A tryptophan on a loop of the target, a DUF4440 domain-containing protein from Streptosporangiales, is the most distinctive residue of the site, and a 63-residue minibinder surrounds it with side chains from two helices. All structures and effects described here come from a predictive model, not from measurement, and real binding may differ.

Target sequence: MSVETELIELSERAWEANRHGDAEFYDRFLTEAPLSVSPWGIADDREAILKVFAANEHPYVRTEQSDHRVTMLGADGALHTSTVEIDVLMNGVDKQTMRVFATTVLVRRDGEWKAVLFQVTPAPAW

Starting binder sequence: SKNESKLKFKLIDPDTGKIVEFNAEAPNKKARNMQEFYEKAKRTGDPEIIKEFIMFIIIFKLQ

This is the structural model for those sequences.
């Protein structure tokens, strides 16, 4: 399996874990000093990040990735980018669909790829 | 962790006129910005600012 295919599949598992609030997946996937970047800012507290994933308020009910790209940063570094279509439920019933552009920076440690940085940028509403 | 906050936001949805309420849990650094944006949306009553805040809370509170 190529590194590109491996990282695409890892990204799919990560978005599945996000939908389910699987903080144990993220505990294994994040490095010791992760960055979470969004329009709300930059979070760098690992335990706070994990607690927010576990709370899973208003979970994503569907995520679909496209336009995967993997760019190597030497043998043990990589960038993954994709476009993600996301469904959420408003008030438990009203589905809203949004698009984001997602970037993950990864490092390979002890044969495992781990996330150093996750960032999302909202796409326009069209 | 002691470095996250639980937040509750209450606004009138400008498209429906109905009250919407959001719970959010966020790392403190993000929570400060969420609170500032919320206060701007309330202070201005601007429909576009309110809609942007609601979208951002729904999509990005987990990030």
């Amino acid at each position: 399996m190529s590194v590109e295919t491996e990282l695409i599949e890892l990204s799919e598992r990560a978005w599945e874990a996000n939908r389910h609030g699987d903080a144990e997946f993220y505990d294994r996937f994040l490095t010791e000093a992760p960055l979470s970047v969004s329009p709300w800012g930059i979070a760098d507290d690992r335990e706070a990040i994990l607690k927010v994933f576990a709370a899973n308020e208003h979970p994503y009910v569907r995520t679909e990735q496209s336009d995967h790209r993997v760019t190597m940063l030497g043998a043990d570094g990589a960038l993954h980018t994709s476009t993600v279509e996301i469904d959420v439920l408003m008030n438990g019933v009203d589905k809203q669909t949004m698009r984001v552009f997602a970037t993950t920076v990864l490092v390979r440690r002890d044969g495992e790829w781990k996330a150093v940085l996750f960032q999302v940028t909202p796409a326009p509403a069209w | 962790s002691k470095n996250e906050s639980k937040l509750k936001f209450k606004l009138i949805d400008p498209d429906t006129g109905k009250i919407v309420e959001f719970n959010a849990e966020a790392p403190n650094k993000k929570a400060r910005n969420m609170q500032e944006f919320y206060e701007k949306a309330k202070r201005t009553g601007d429909p576009e600012i309110i809609k942007e805040f609601i979208m951002f809370i729904i999509i990005f509170k987990l990030q």

This tryptophan, target Trp40, lies against binder residues including Met34 and Phe37 of the first helix and Phe53, Phe56 and Ile57 of the second. The binder's two strands reach a target helix bearing Ala48, Lys51 and Val52. Each mutant is made from, and compared with, the working design, the best binder up to that point.

With valine in place of Glu25, on the binder's second strand, predicted affinity rises. The glutamate only grazes target Lys51, Val52 and Ala55, whereas valine rests against all three. A branched hydrocarbon probably suits both the strand and this largely nonpolar patch. Other residues of the strand gain contacts with target Asn91 and His58, and the replacement is kept.

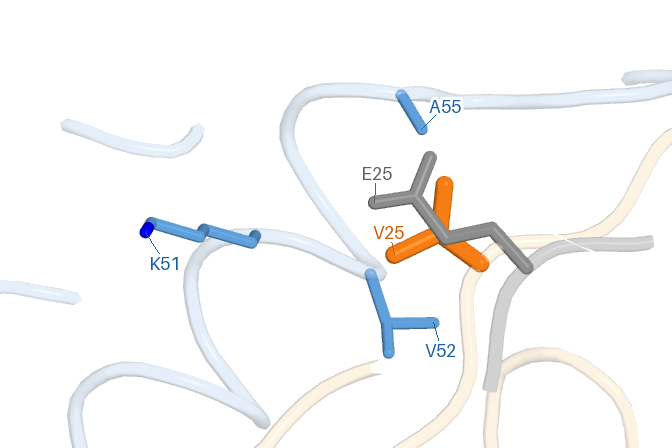
Valine (orange) in place of binder Glu25 (gray), with target Lys51, Val52 and Ala55 in blue. In every panel, a dashed line is a polar contact in that particular model; a bond that most other predictions lack is treated as absent in the text.

Aspartate in place of Gln63, at the binder's C-terminus, leaves computed binding about the same. Glutamine brushes target Ser36, Val37, Ser38, Phe118 and Val120, and aspartate is just as loosely placed near Ser38 and Val52. Neither side chain appears to contribute much, and Gln63 stays.

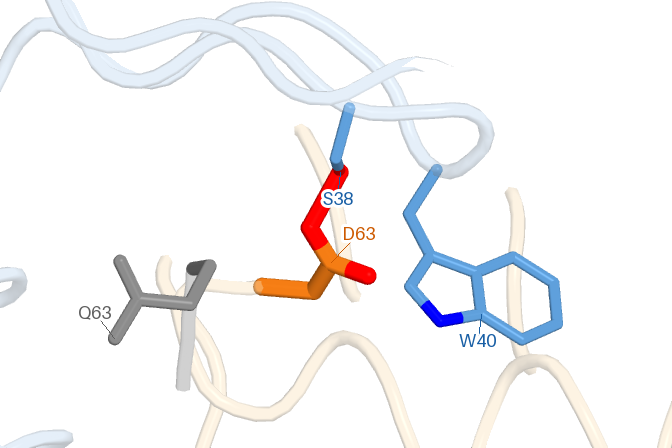
Aspartate in place of binder Gln63 near target Ser38 and Trp40, with the old binder laid onto the new pose.

The mutant with valine in place of Glu4, on the first strand, ranks better. Valine gives up a salt bridge to target Lys51 but still lies against that residue and Ala48. Meanwhile, binder Asn3 leaves target Asp45 for Ala48 and Lys51, hydrogen bonding to the lysine. This rearrangement, or valine's preference for strands, may outweigh the lost ion pair. Val4 joins the working design.

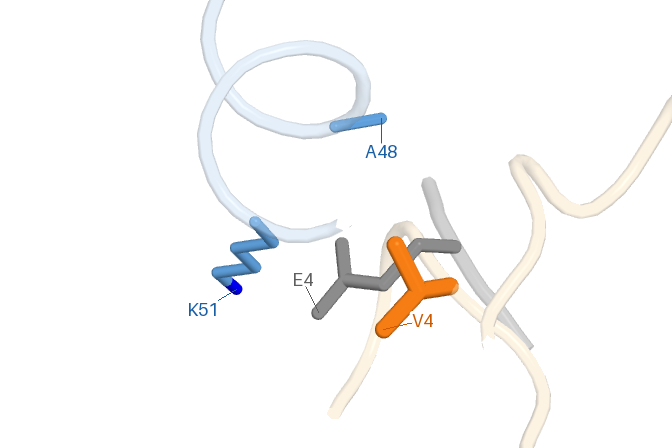
Valine in place of binder Glu4, beside target Ala48 and Lys51.

Threonine in place of Glu21, on the second strand, makes no appreciable difference to the ranking. Both residues hydrogen bond to target Asn91 through their backbone, an interaction that does not call for a charged side chain. The working design keeps Glu21.

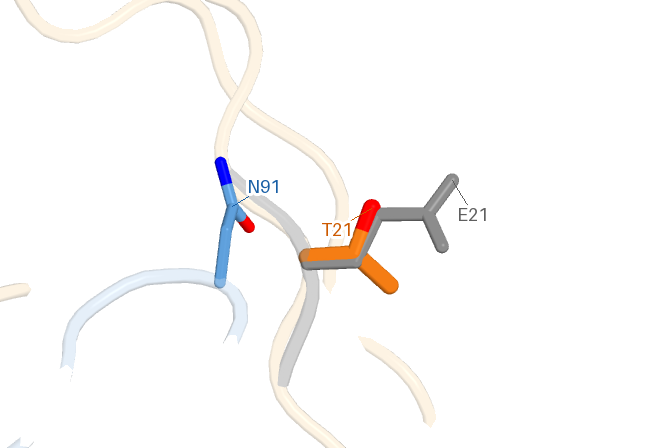
Threonine in place of binder Glu21, next to target Asn91.

Histidine in place of Lys29, in the first helix, is expected to hurt greatly. Lysine forms a salt bridge with target Asp44, while the shorter, mostly neutral histidine hydrogen bonds to the backbone of target Ile42. The binder's second strand also loses contacts with target Val52, His58 and Asn91. The charge pair may help orient the whole binder, and Lys29 is retained.

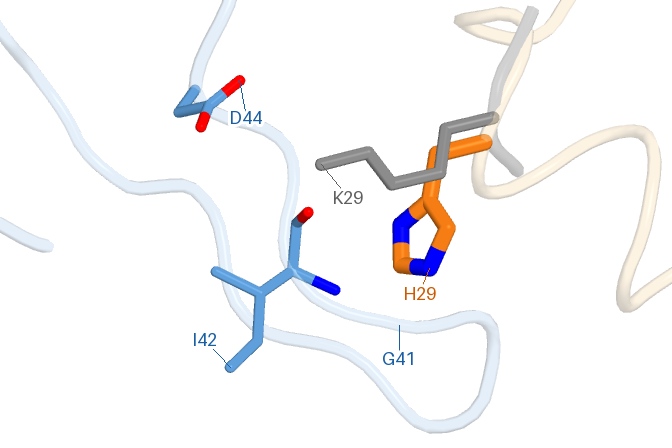
Histidine in place of binder Lys29, with target Gly41, Ile42 and Asp44.

Predicted affinity falls sharply with leucine in place of Pro27, at the end of the second strand. Proline fits against target Ala48 and Val52, but the mutant cannot be placed reliably on the target, so its contacts are unknown. The compact ring plausibly suits a tight space while restraining the backbone ahead of the first helix.

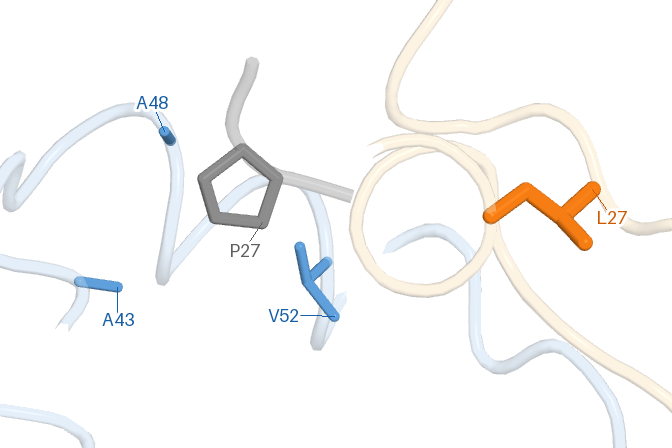
Leucine in place of binder Pro27, laid onto the earlier design's pose near target Ala43, Ala48 and Val52.

Aspartate in place of Asn3, in the N-terminal loop, ranks far worse. Asparagine touches target Ala48 and hydrogen bonds to Lys51, whereas the mutant yields no dependable complex. Since the two side chains are nearly the same size, charge is a likely cause: target Asp45 and Glu47 could repel a carboxylate despite the neighbouring lysine.

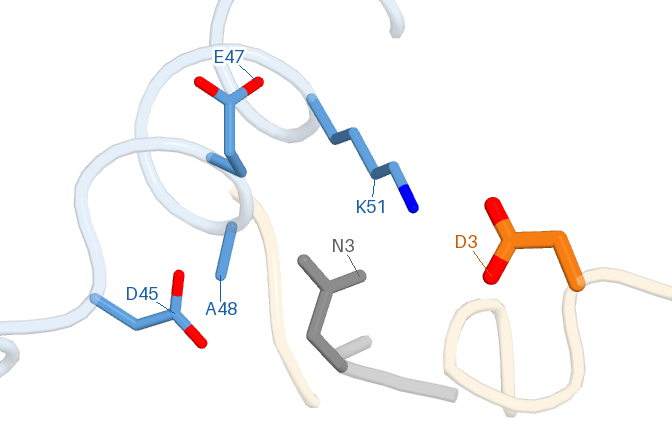
Aspartate in place of binder Asn3, superimposed on the earlier design's pose with target Asp45, Glu47, Ala48 and Lys51.

With asparagine in place of Glu21, computed binding goes down steeply. The backbone hydrogen bond to target Asn91 survives, and the only loss is a distant one, between the backbone of binder Gln63 and target Ser38. The contacts do not explain so large an effect, although asparagine may support the strand less well than glutamate or threonine does here.

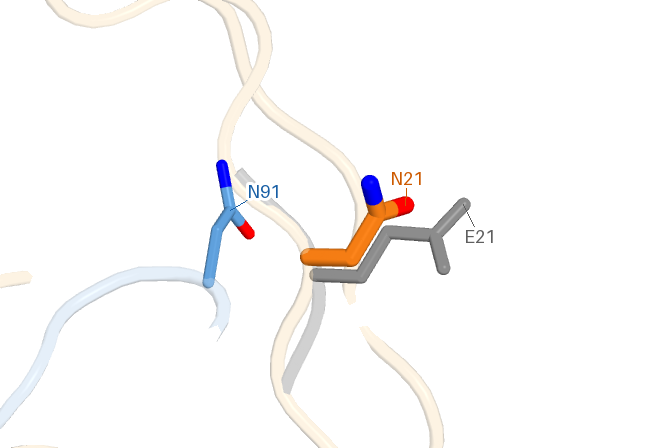
Asparagine in place of binder Glu21, next to target Asn91.

Lysine in place of Ile59, in the second helix, is expected to hurt. Isoleucine nestles among target Met98, Val100 and Pro122, and its backbone hydrogen bonds to Tyr60. Of these partners, lysine keeps only Met98. A charged, flexible chain seems a poor match for this hydrophobic surface, and Ile59 stays.

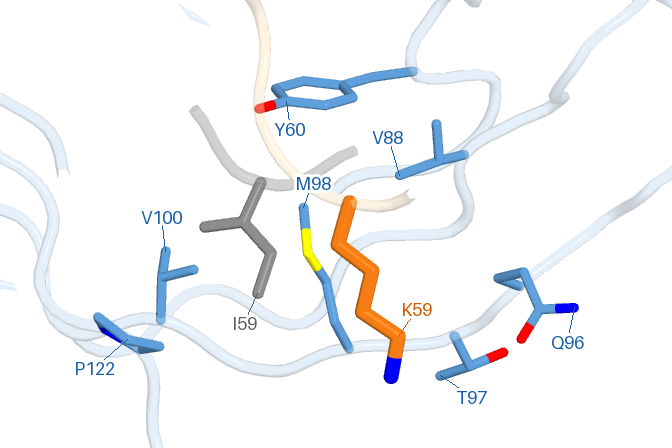
Lysine in place of binder Ile59, among target residues including Tyr60, Met98, Val100 and Pro122.

The mutant carrying proline in place of Lys30, in the first helix, ranks far worse. Lysine lies along target Trp40, Gly41 and Ala43 and hydrogen bonds to Ser38 and the backbone of Ser36. No trustworthy arrangement emerges for the mutant. Proline lacks a backbone amide hydrogen and may distort the helix where it meets the target's tryptophan loop.

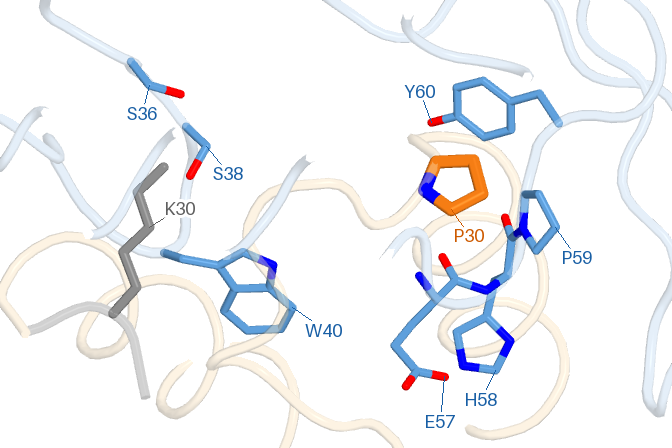
Proline in place of binder Lys30, laid onto the earlier design's pose near target residues including Ser36, Ser38 and Trp40.

Glutamate in place of Lys30 is expected to help. It keeps the contacts with target Trp40 and Ala43 and exchanges the hydrogen bonds to Ser36 and Ser38 for one to the backbone of Ala43. The carboxylate presumably accepts this bond from the backbone amide, which lysine's side chain cannot do, and glutamate is also at home in a helix. Glu30 is carried forward with Val4 and Val25.

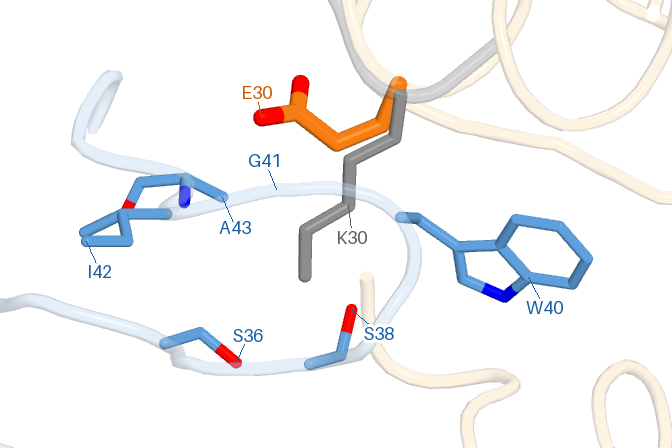
Glutamate in place of binder Lys30, with target Ser36, Ser38 and Trp40 through Ala43.

Predicted affinity holds roughly steady with leucine in place of Val20, on the second strand. Valine sits against target Asn91, which leucine scarcely reaches despite its greater length. That contact appears to matter little, and the replacement is not adopted.

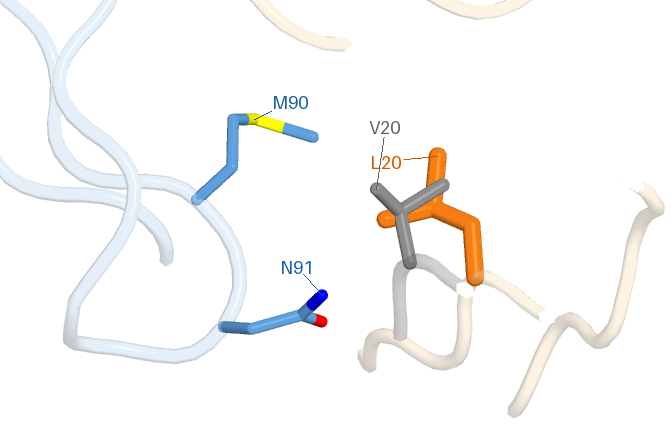
Leucine in place of binder Val20, near target Met90 and Asn91.

Glutamate in place of Phe60, in the second helix, ranks about level with the working design. The phenyl ring touches target Ser38, Pro39, Val120 and Pro122, while glutamate leans on Trp40 instead. The contacts do not make clear why so different a residue is tolerated, but the ring seems dispensable in the prediction. Phe60 remains.

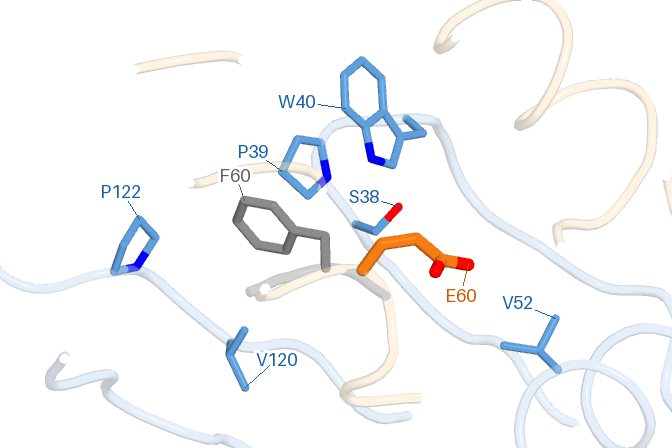
Glutamate in place of binder Phe60, with target Ser38, Pro39, Trp40, Val52, Val120 and Pro122.

Phenylalanine in place of Pro27 sends computed binding far down. Proline's fit against target Ala48 and Val52 gives way, as with leucine, to a complex too uncertain to interpret. Both replacements add bulk and free the backbone, so either effect could be responsible.

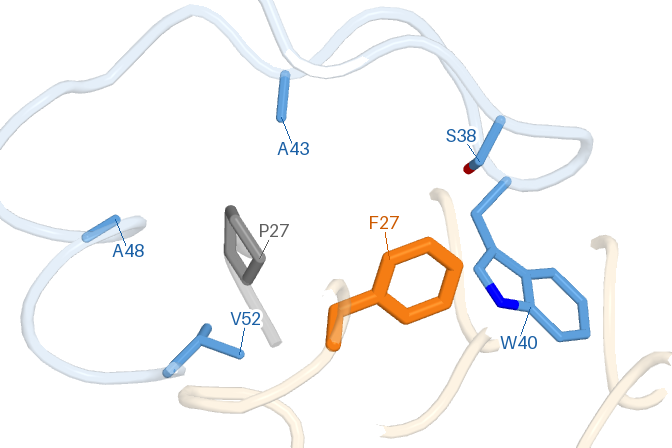
Phenylalanine in place of binder Pro27, superimposed on the earlier design's pose with target Ser38, Trp40, Ala43, Ala48 and Val52.

With tryptophan in place of Asn3, predicted affinity falls. The indole spreads over target Glu47, Ala48 and Lys51, but the hydrogen bond to Lys51 disappears. Binder Val4 also parts from that lysine, and the second strand loses contacts with target His58 and Asn91. Taken with the aspartate mutant, this suggests that a small, neutral, polar residue suits the position.

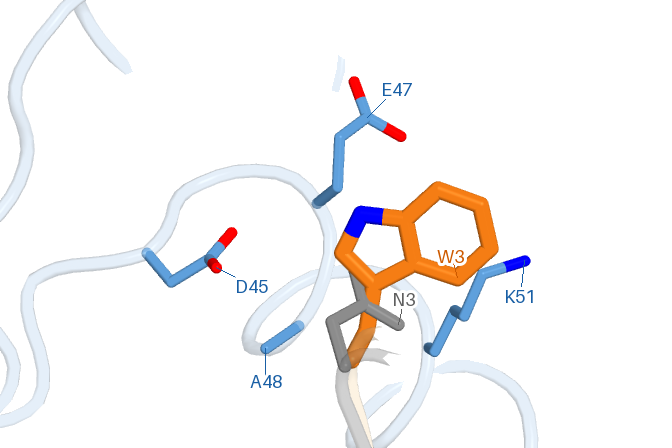
Tryptophan in place of binder Asn3, beside target Asp45, Glu47, Ala48 and Lys51.

Phenylalanine in place of Met34, in the first helix, ranks far worse. Both side chains contact target Trp40, but the mutant loses the hydrogen bonds from binder Glu30 to target Ala43, binder Ile19 to target Asn91 and binder Ile58 to target Tyr60. Flexible methionine can probably mould itself to the indole, where a rigid ring may push the binder out of position.

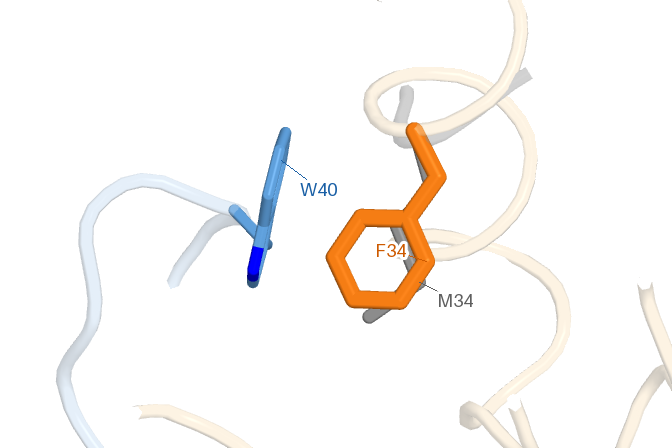
Phenylalanine in place of binder Met34, against target Trp40.

Computed binding goes up with valine in place of Ala24, on the second strand. Alanine only skims target Glu57, and valine has no consistent partner on the target, so direct contact does not account for the gain. Elsewhere, binder Gln63 picks up target Phe118 and binder Phe60 leaves target Ser38. Valine may act by stabilizing the binder's own strand, and it is kept.

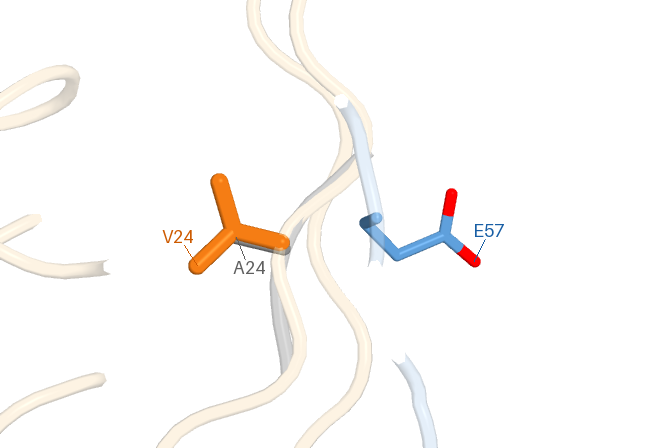
Valine in place of binder Ala24, with target Glu57.

The best design overall combines Val4, Val24, Val25 and Glu30. It ranks far better than the starting binder, and its interface is predicted with confidence.

Final binder sequence: SKNVSKLKFKLIDPDTGKIVEFNVVAPNKEARNMQEFYEKAKRTGDPEIIKEFIMFIIIFKLQ

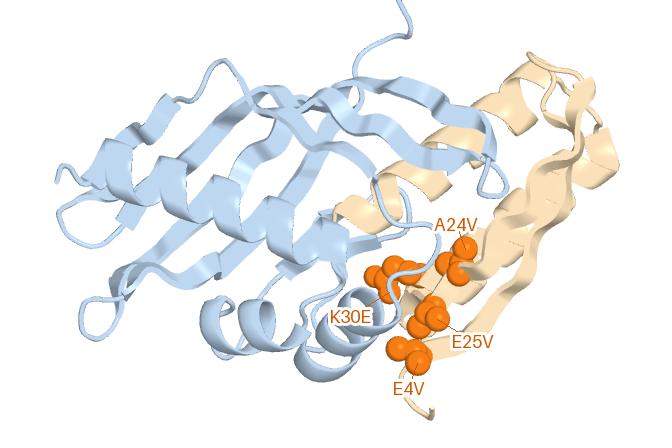
The whole final complex, with the target in pale blue, the binder in pale orange and the side chains that differ from the start as orange spheres.

The predictions favor a binder that encloses target Trp40 in hydrophobic side chains, with methionine preferred to phenylalanine at binder position 34. Binder Phe37, Phe53, Phe56 and Ile57 line the same enclosure, although no mutant tests them. Beside it, the preferred residues are Lys29, which can pair with target Asp44, and Glu30, which hydrogen bonds to the backbone of target Ala43. In the second helix, nonpolar Ile59 covers target Met98 and Pro122, and the untested Ile58 and Leu62 extend that packing.

Along the target helix bearing Ala48 and Lys51, the predictions favor compact binder residues: neutral, polar Asn3 and nonpolar Val4, Val25 and Pro27. The binder's second strand meets target Asn91 and His58 through backbone hydrogen bonds, and it appears to benefit from a strand-forming valine at position 24 even without direct contact. Binder positions 20, 60 and 63 tolerate the replacements tried. The changes predicted to be worth avoiding are negative charge or bulk at position 3, asparagine at 21, larger residues at 27, histidine at 29, proline at 30, a rigid aromatic ring at 34 and a positive charge at 59.